# Side-chain substitutions in a nanobody directed at a Barnesiella DUF721 protein

The target was a DUF721 domain-containing protein from Barnesiella, possibly a single domain of it, and the site was a largely helical surface.

Target sequence: MQRKETQSIGDILDEILQTQKLDIGLDGARARQAWQETMGEVVAQYTEQLSYEKGTLIVTLTSAILRNELFMCRSQIIQKLNDKIGRQTIQNIIFK

Starting nanobody: QVQLVESGGGSVQAGGSLRLSCAASGNVSSLAIMGWFRQGPGKEREGVASILLQIDLTYYTDSVKGRFTISQDNAKNTIYLQMNSLKPEDTAMYFCAGQGKGRDPGFFGFNADYWGRGTQVTVSS

In silico complex, binder last:
């Protein structure tokens, strides 16, 4: 049976930084999953790529018409996605 | 094979309200977008409001924003247009329209596959 060794201040700080780094990574997964679950099969059919960076969801669409129309509804989409996630993970969406 | 039937048109004084309904029947699972177009006297037909059915995403032409609300009842395969604060300029024949899946979707100016016969809305001053 191993005893728990005392942790240095540096060990504690590393653990906090690892937790924050993991949480930031989970925001990307949450945002991408929310898109898939919220936007339905019609929109998914035209979604080529999803990425997430610091509050911004980046969506690559294969349809120029859909891209323009979703851009005009951007605020509605942000609200729907964040409601699905349960927190304000997405601040902005870029459509390419 | 989708049929669209509008109802709820009529005459109302400026400032009044009307609610249009459009019931879809037939192969309704093939629909991706439904919406409303209107054609006023001597004018070209224009898009008014549309809804992407699967995700309840709505779009409005600028002249009706804040006054009109499009909505749906999936159990009845019906969309609605709640028209508030009506103006004489809103006088038109209102048409329900639908676009099938597999076409590039668009909320405003979409290429409708199906049209209703229209319902008249008249707003007097």
């Amino acid at each position: 049976m191993q005893r728990k060794e005392t942790q240095s201040i540096g060990d504690i700080l590393d653990e906090i930084l690892q937790t924050q780094k993991l949480d930031i990574g989970l925001d990307g997964a949450r945002a991408r999953q929310a898109w898939q679950e919220t936007m339905g099969e019609v929109v998914a059919q035209y979604t080529e790529q999803l990425s997430y960076e610091k509050g911004t969801l980046i969506v690559t669409l294969t349809s120029a018409i859909l891209r323009n129309e979703l851009f005009m509804c951007r605020s509605q989409i942000i609200q729907k996605l964040n409601d699905k996630i349960g927190r304000q993970t997405i601040q902005n969406i870029i459509f390419k | 094979q989708v049929q669209l039937v509008e109802s709820g048109g009529g005459s109302v004084q400026a400032g009044g309200s009307l609610r249009l309904s459009c019931a879809a029947s037939g192969n309704v699972s093939s629909l991706a977008i439904m919406g409303w177009f209107r054609q006023g006297p001597g004018k070209e037909r224009e898009g008014v409001a549309s809804i992407l059915l699967q995700i309840d995403l709505t779009y409005y032409t600028d002249s009706v924003k804040g006054r009109f609300t499009i909505s749906q009842d999936n159990a009845k395969n019906t969309i609605y247009l709640q028209m508030n604060s009506l103006k004489p300029e809103d006088t038109a024949m209102y048409f329900c329209a639908g676009q099938g899946k597999g076409r590039d979707p668009g909320f405003f100016g979409f290429n409708a596959d199906y049209w209703g016969r229209g319902t008249q809305v008249t707003v007097s001053s």

Nothing was measured in the laboratory: all structures and effects on binding were computed. Numbering is sequential along each chain, not by an antibody scheme.

Initially, the nanobody's CDR2 lay along target Met39 to Val42 and Met72 to Lys80, while CDR3 reached Glu41, Val42, Tyr46 and the stretch from Ser63 to Cys73. All substitutions were in the nanobody. Each design was compared with the template, the best sequence up to that point.

## Design 1: D104E, G106S

D104E and G106S in CDR3 greatly improved the modelled interface. The longer Glu104 preserved contact with target Ile65 and a hydrogen bond to Ser63, and also reached Tyr46. Ser106 hydrogen-bonded to target Glu69, which glycine had only grazed. These gains apparently outweighed losing the Arg103 backbone bond to target Tyr46. The pair entered the template.

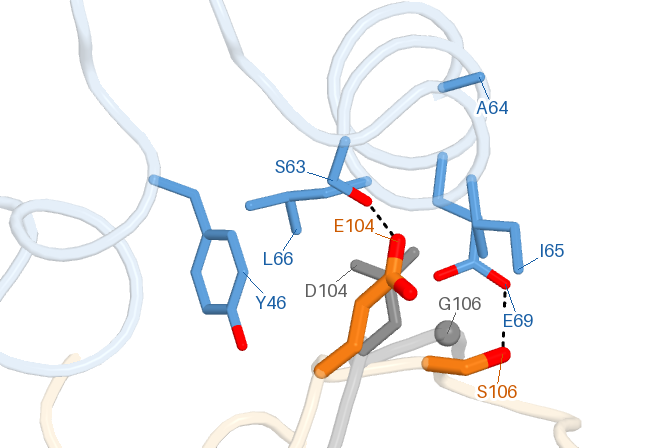
D104E and G106S near target Tyr46, Ser63, Ile65 and Glu69, with old side chains gray, new ones orange and target residues blue. Only one of the repeated predictions is pictured each time, with dashes for its possible hydrogen bonds; a bond that most other predictions lack is treated as absent in the text.

## Design 2: L57I, P105R

Combining L57I in CDR2 with P105R in CDR3 was expected to reduce affinity sharply. No reliable binding pose emerged. Pro105 had rested against target Val42, Tyr46 and Leu66, a nonpolar patch probably unsuited to arginine, although the change in branching at 57 may also have contributed.

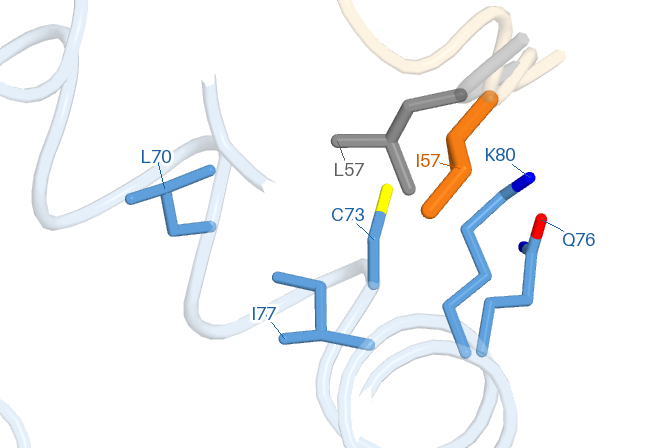
L57I beside target Cys73, Gln76 and Ile77.

## Design 3: D56S

D56S in CDR2 left predicted affinity about the same. Serine made only marginal contact with target Gln76 and Lys80, so the lost backbone hydrogen bond to Lys80 seemed dispensable. The template was retained.

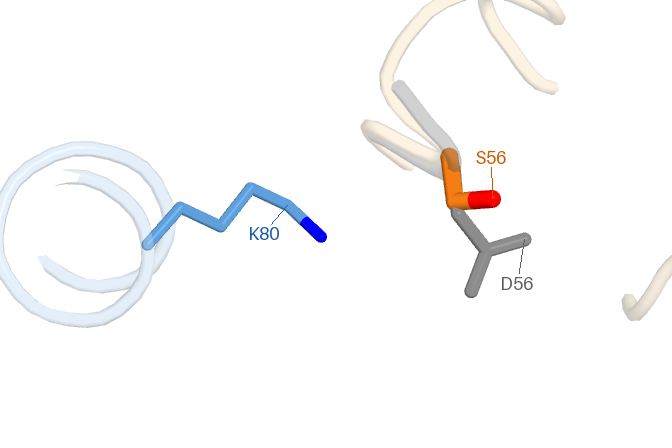
D56S beside target Lys80.

## Design 4: L57F

With L57F, the modelled interface deteriorated greatly. Phenylalanine kept leucine's contacts with target Cys73, Gln76 and Ile77 and added Lys80, but neighboring Thr58 lost a hydrogen bond to Gln76. The rigid ring may have fitted poorly against this helix despite touching more of it.

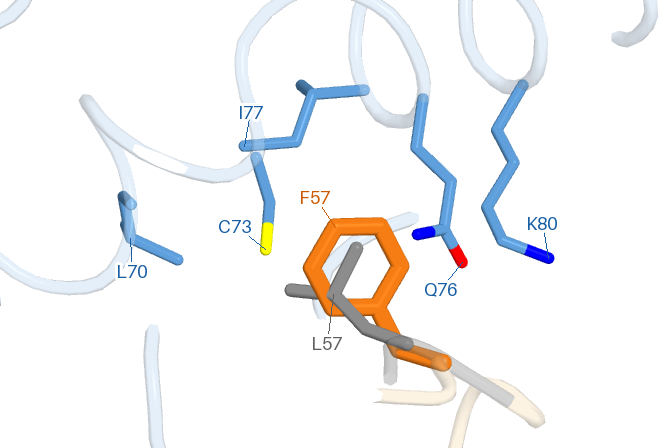
L57F among target Cys73, Gln76, Ile77 and Lys80.

## Design 5: Q54R, L57W, Y59N, F108R

Together, Q54R, L57W, Y59N and F108R were expected to reduce affinity greatly. The nanobody could not be placed with confidence. Gln54 had bonded to the target backbone at Glu41, and Tyr59 had covered target Met72. Another large ring at 57 was a plausible cause, but was not isolated.

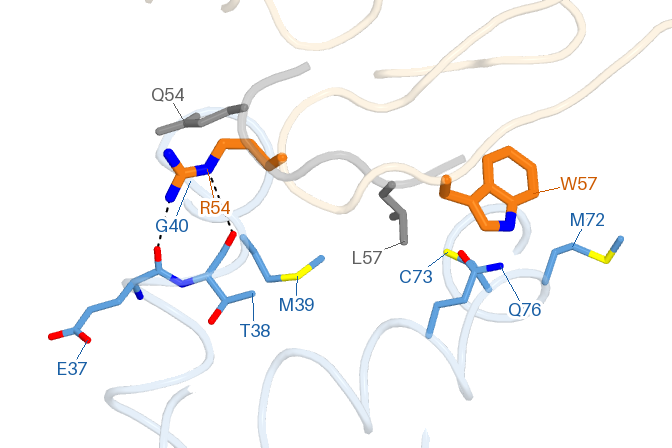
L57W and Q54R near target Met39, Gly40, Cys73 and Gln76.

## Design 6: L52M, I55A, F107W, N111A

The modelled interface improved with L52M, I55A, F107W and N111A. Met52 lay against target Val42 and Val43, where leucine had only brushed Val43. Trp107 extended phenylalanine's contacts with target Glu69 and Cys73 to Leu66 and Leu70. Ala55 still touched target Met39 but lost a backbone bond to Lys80, which gained a salt bridge from Asp56 and contact from Leu57. Position 111 remained off the interface.

Fuller nonpolar coverage may explain the gain, though no substitution could be credited alone. All four were carried forward.

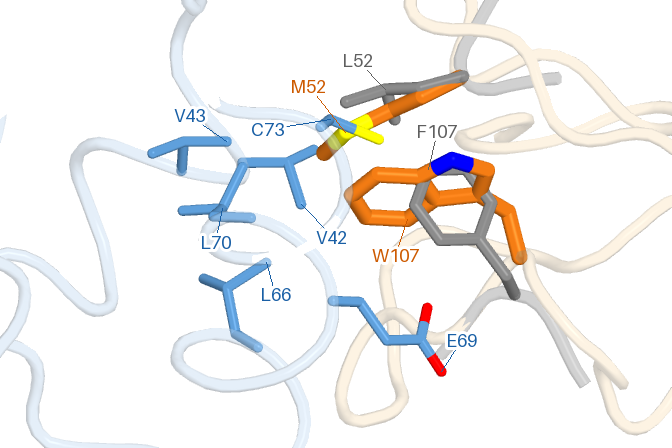
F107W and L52M near target Val42, Val43, Leu66 and Leu70.

## Design 7: Q54N, A55R, S106T, W107F

A large drop in predicted affinity followed Q54N, A55R, S106T and W107F. Without a dependable pose, the cause remained uncertain. Phe107 had been accommodated earlier, whereas Arg55 put a long, charged side chain where alanine had met target Met39.

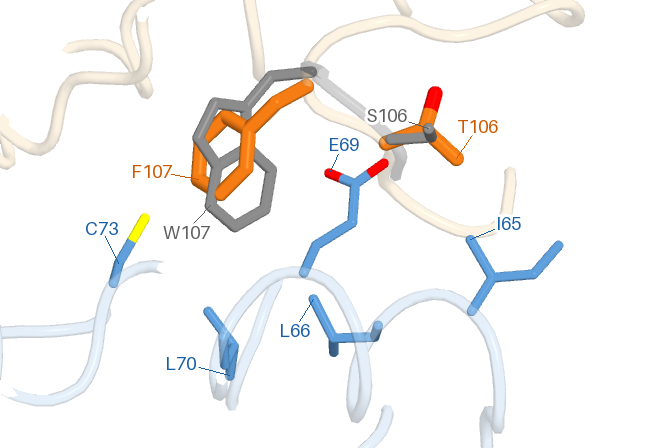
W107F and S106T near target Ile65, Leu66, Glu69 and Leu70.

## Design 8: L57M, E104V

L57M with E104V had little net effect on the modelled interface. Flexible Met57 preserved leucine's contacts and reached target Met39. Val104 lost the hydrogen bond to target Ser63 but still touched Tyr46, Ser63 and Ile65, adding Leu66. Other contacts shifted both ways, so gains and losses may have cancelled. Neither substitution was adopted.

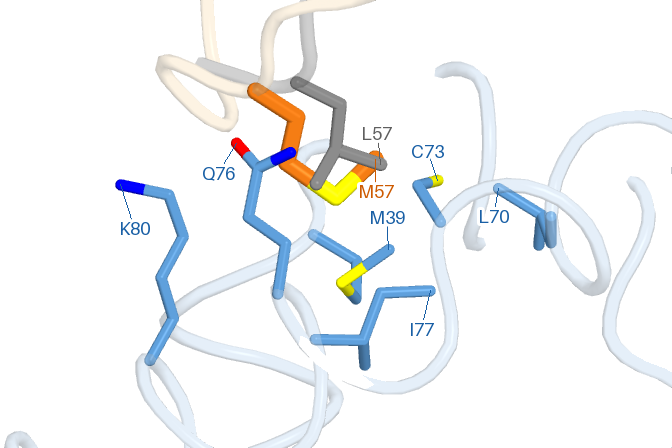
L57M among target Met39, Gln76, Ile77 and Lys80.

## Design 9: A112F

A112F in CDR3 was expected to enhance affinity. Neither side chain made steady contact with the target, suggesting an indirect effect, perhaps on loop shape. Ala32 gained contact with target Val42, and Gln54 with Glu41. Met52 moved from target Val43 to Leu70, while Trp107 left Leu66 and Leu70. This design became the template.

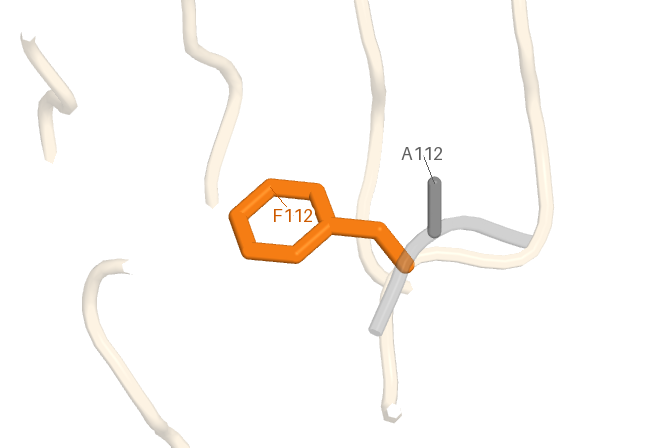
A112F, with no target residue close enough to be drawn.

## Design 10: L57P

L57P caused a severe deterioration of the modelled interface. No convincing pose was obtained. Leucine had lain against target Gln76, Ile77 and Lys80; proline probably lacked that reach and may have distorted the CDR2 backbone.

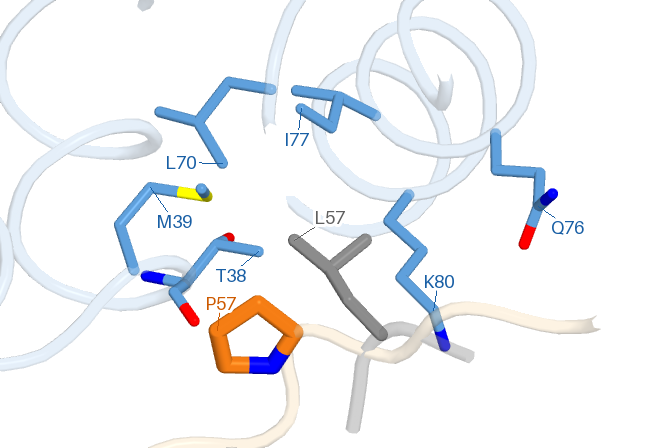
L57P near target Gln76, Ile77 and Lys80.

## Design 11: Q54S, E104N

Predicted affinity fell with Q54S and E104N. Ser54 bonded to the target backbone at Met39, in place of glutamine's bonds at Glu41 and Val42. Asn104 kept the hydrogen bond to target Ser63 and contact with Ile65, but no longer reached Tyr46. Either shortening could have been responsible.

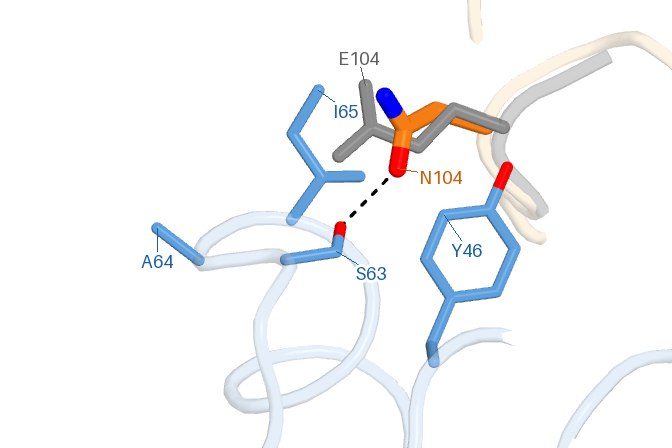
E104N beside target Tyr46, Ser63 and Ile65.

## Design 12: Q54G

Q54G was expected to leave affinity roughly unchanged, and was not adopted. Glycine only skimmed target Thr38 to Gly40, so glutamine's bonds to the target backbone appeared nonessential. This pointed tentatively to Asn104 as the weakness in Design 11.

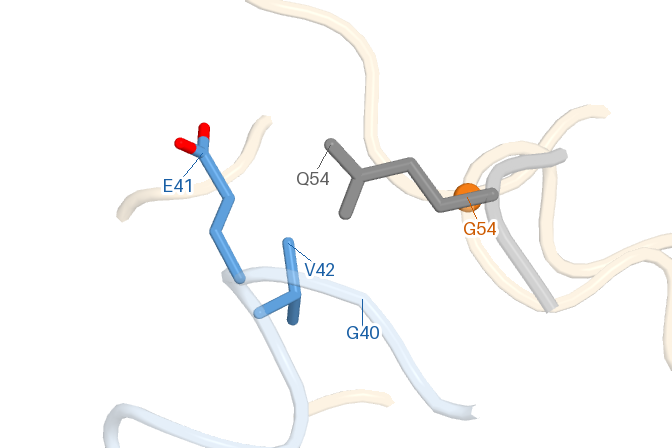
Q54G beside target Gly40, Glu41 and Val42.

## Design 13: A32G, D56F, L57Q, W107G

Under A32G, D56F, L57Q and W107G, the modelled interface deteriorated sharply. The pose became uncertain. The substitutions removed side chains that had touched target Val42 and Cys73, eliminated the charge paired with Lys80 and put a polar group near Ile77, any of which could have mattered.

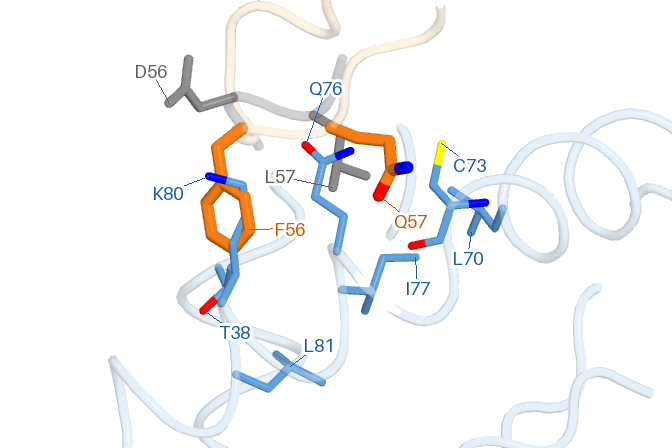
L57Q and D56F, laid onto the earlier design's pose, near target Gln76, Ile77 and Lys80.

## Design 14: D56G, S106D

D56G and S106D were expected to reduce affinity substantially. Gly56 kept the backbone bond to target Lys80 but lost the salt bridge. Asp106 gained a backbone bond to target Glu69, yet brought like charges together. Ala32 and Tyr59 also lost contact with target Val42 and Cys73, respectively. Since Ser56 had been tolerated on an earlier template, repulsion at 106 was the likelier cause.

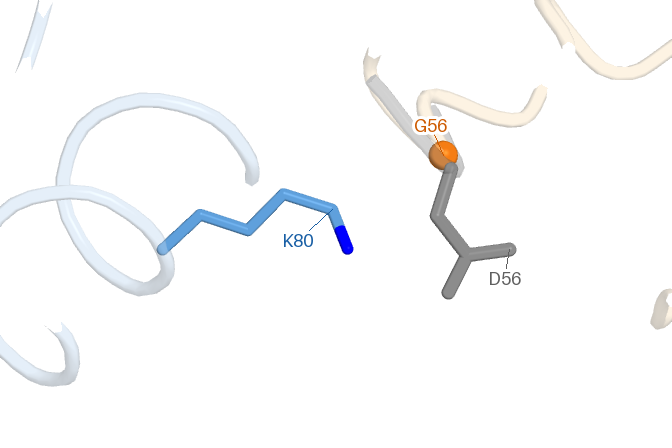
D56G beside target Lys80.

## Design 15: T58N

The modelled interface was comparable after T58N in CDR2. Asparagine lost threonine's side-chain hydrogen bond to target Gln76 but kept the backbone bond, which may have sufficed. The template stayed as it was.

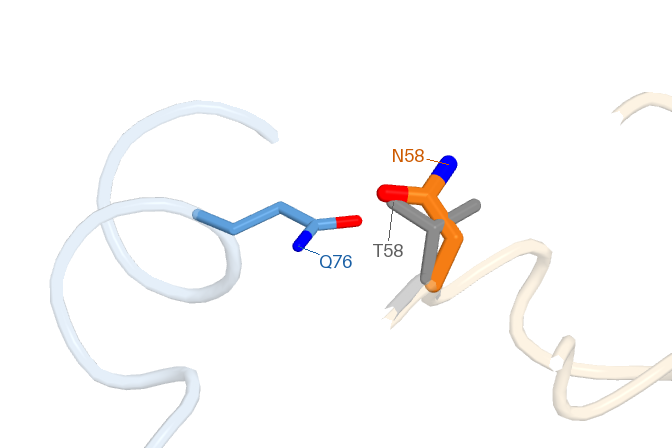
T58N beside target Gln76.

## Design 16: S106A

S106A made no appreciable difference to predicted affinity. In this template, Ser106 no longer bonded to target Glu69, and both side chains only brushed Ile65 and Glu69. The hydroxyl thus seemed unnecessary, although serine was retained.

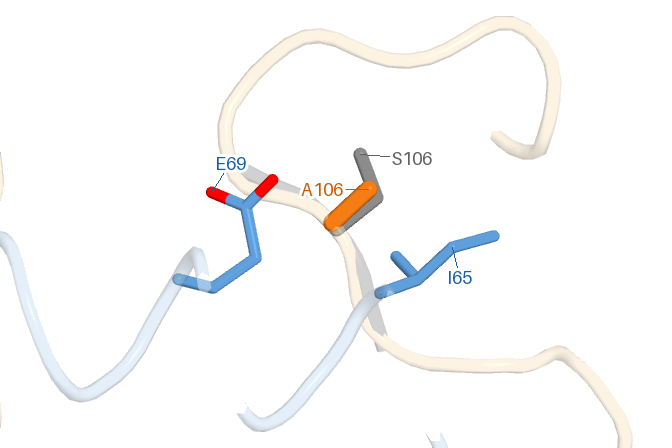
S106A beside target Ile65 and Glu69.

## Design 17: A55G, D56F, L57F, Y59S

A55G, D56F, L57F and Y59S together produced a steep decline in predicted affinity. Gly55 left target Met39, Phe56 lost the bonds to Lys80, and Ser59 no longer reached Met72 or Cys73. Phe57 again touched more of the target than leucine, but had been unfavorable alone and probably contributed here.

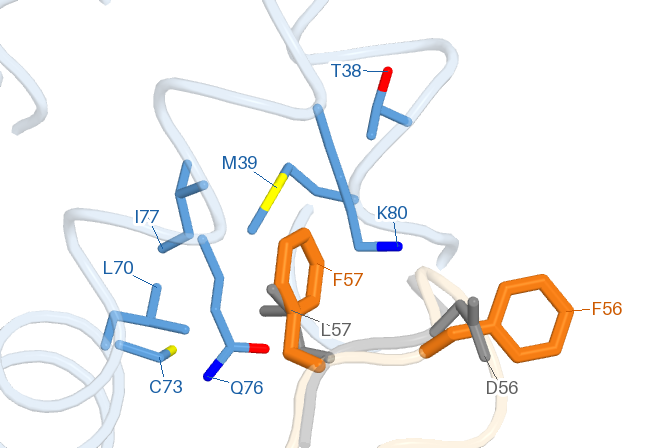
L57F and D56F near target Met39, Gln76, Ile77 and Lys80.

## Design 18: Q54E, D56G, Y59W, E104Y

The modelled interface deteriorated greatly with Q54E, D56G, Y59W and E104Y. Glu54 preserved glutamine's contacts but placed a negative charge beside target Glu41. Gly56 lost its bonds to target Lys80, Trp59 its contact with Cys73, and Tyr104 the hydrogen bond to Ser63. Repulsion may have compounded these losses.

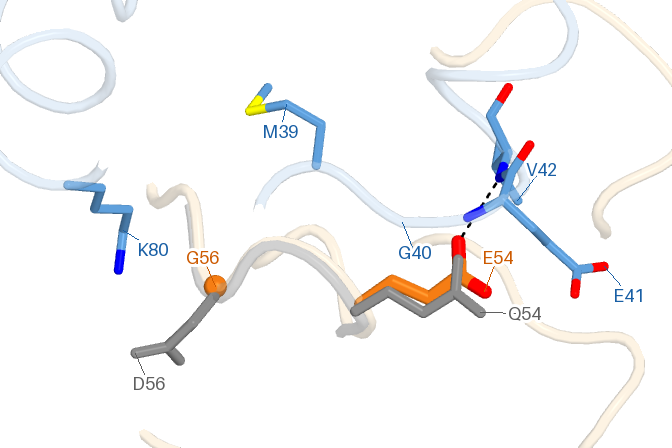
Q54E and D56G near target Gly40, Glu41, Val42 and Lys80.

## Final design and target preferences

Design 9 was the best overall, carrying L52M, I55A, D104E, G106S, F107W, N111A and A112F. Its modelled interface was confidently placed and greatly improved over the start.

Final nanobody: QVQLVESGGGSVQAGGSLRLSCAASGNVSSLAIMGWFRQGPGKEREGVASIMLQADLTYYTDSVKGRFTISQDNAKNTIYLQMNSLKPEDTAMYFCAGQGKGREPSWFGFAFDYWGRGTQVTVSS

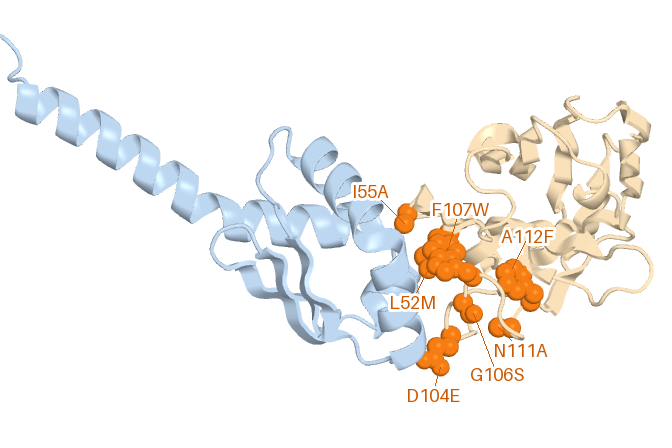
The final complex, with the target pale blue, the nanobody pale orange and side chains differing from the start as orange spheres.

The predictions favored nonpolar coverage: Ala32 at target Val42, Met52 at Leu70, Ala55 at Met39, Tyr59 at Met72 and Cys73, Pro105 at Tyr46 and Leu66, and Trp107 at Glu69 and Cys73. These preferences came from grouped substitutions, whereas Phe112 helped by itself, from outside the interface. Position 57, against target Ile77, favored leucine or possibly methionine. Position 104 appeared to need a side chain reaching target Tyr46 and Ile65, such as glutamate.

Asp56 and Lys101 paired with target Lys80 and Glu41, though neither salt bridge was shown to be essential. Positions 54, 58 and 106 tolerated selected uncharged replacements. The predictions argued against aromatic rings or proline at 57 and, less directly, against arginine at 55 or 105 and acidic residues at 54 or 106, beside target Glu41 and Glu69.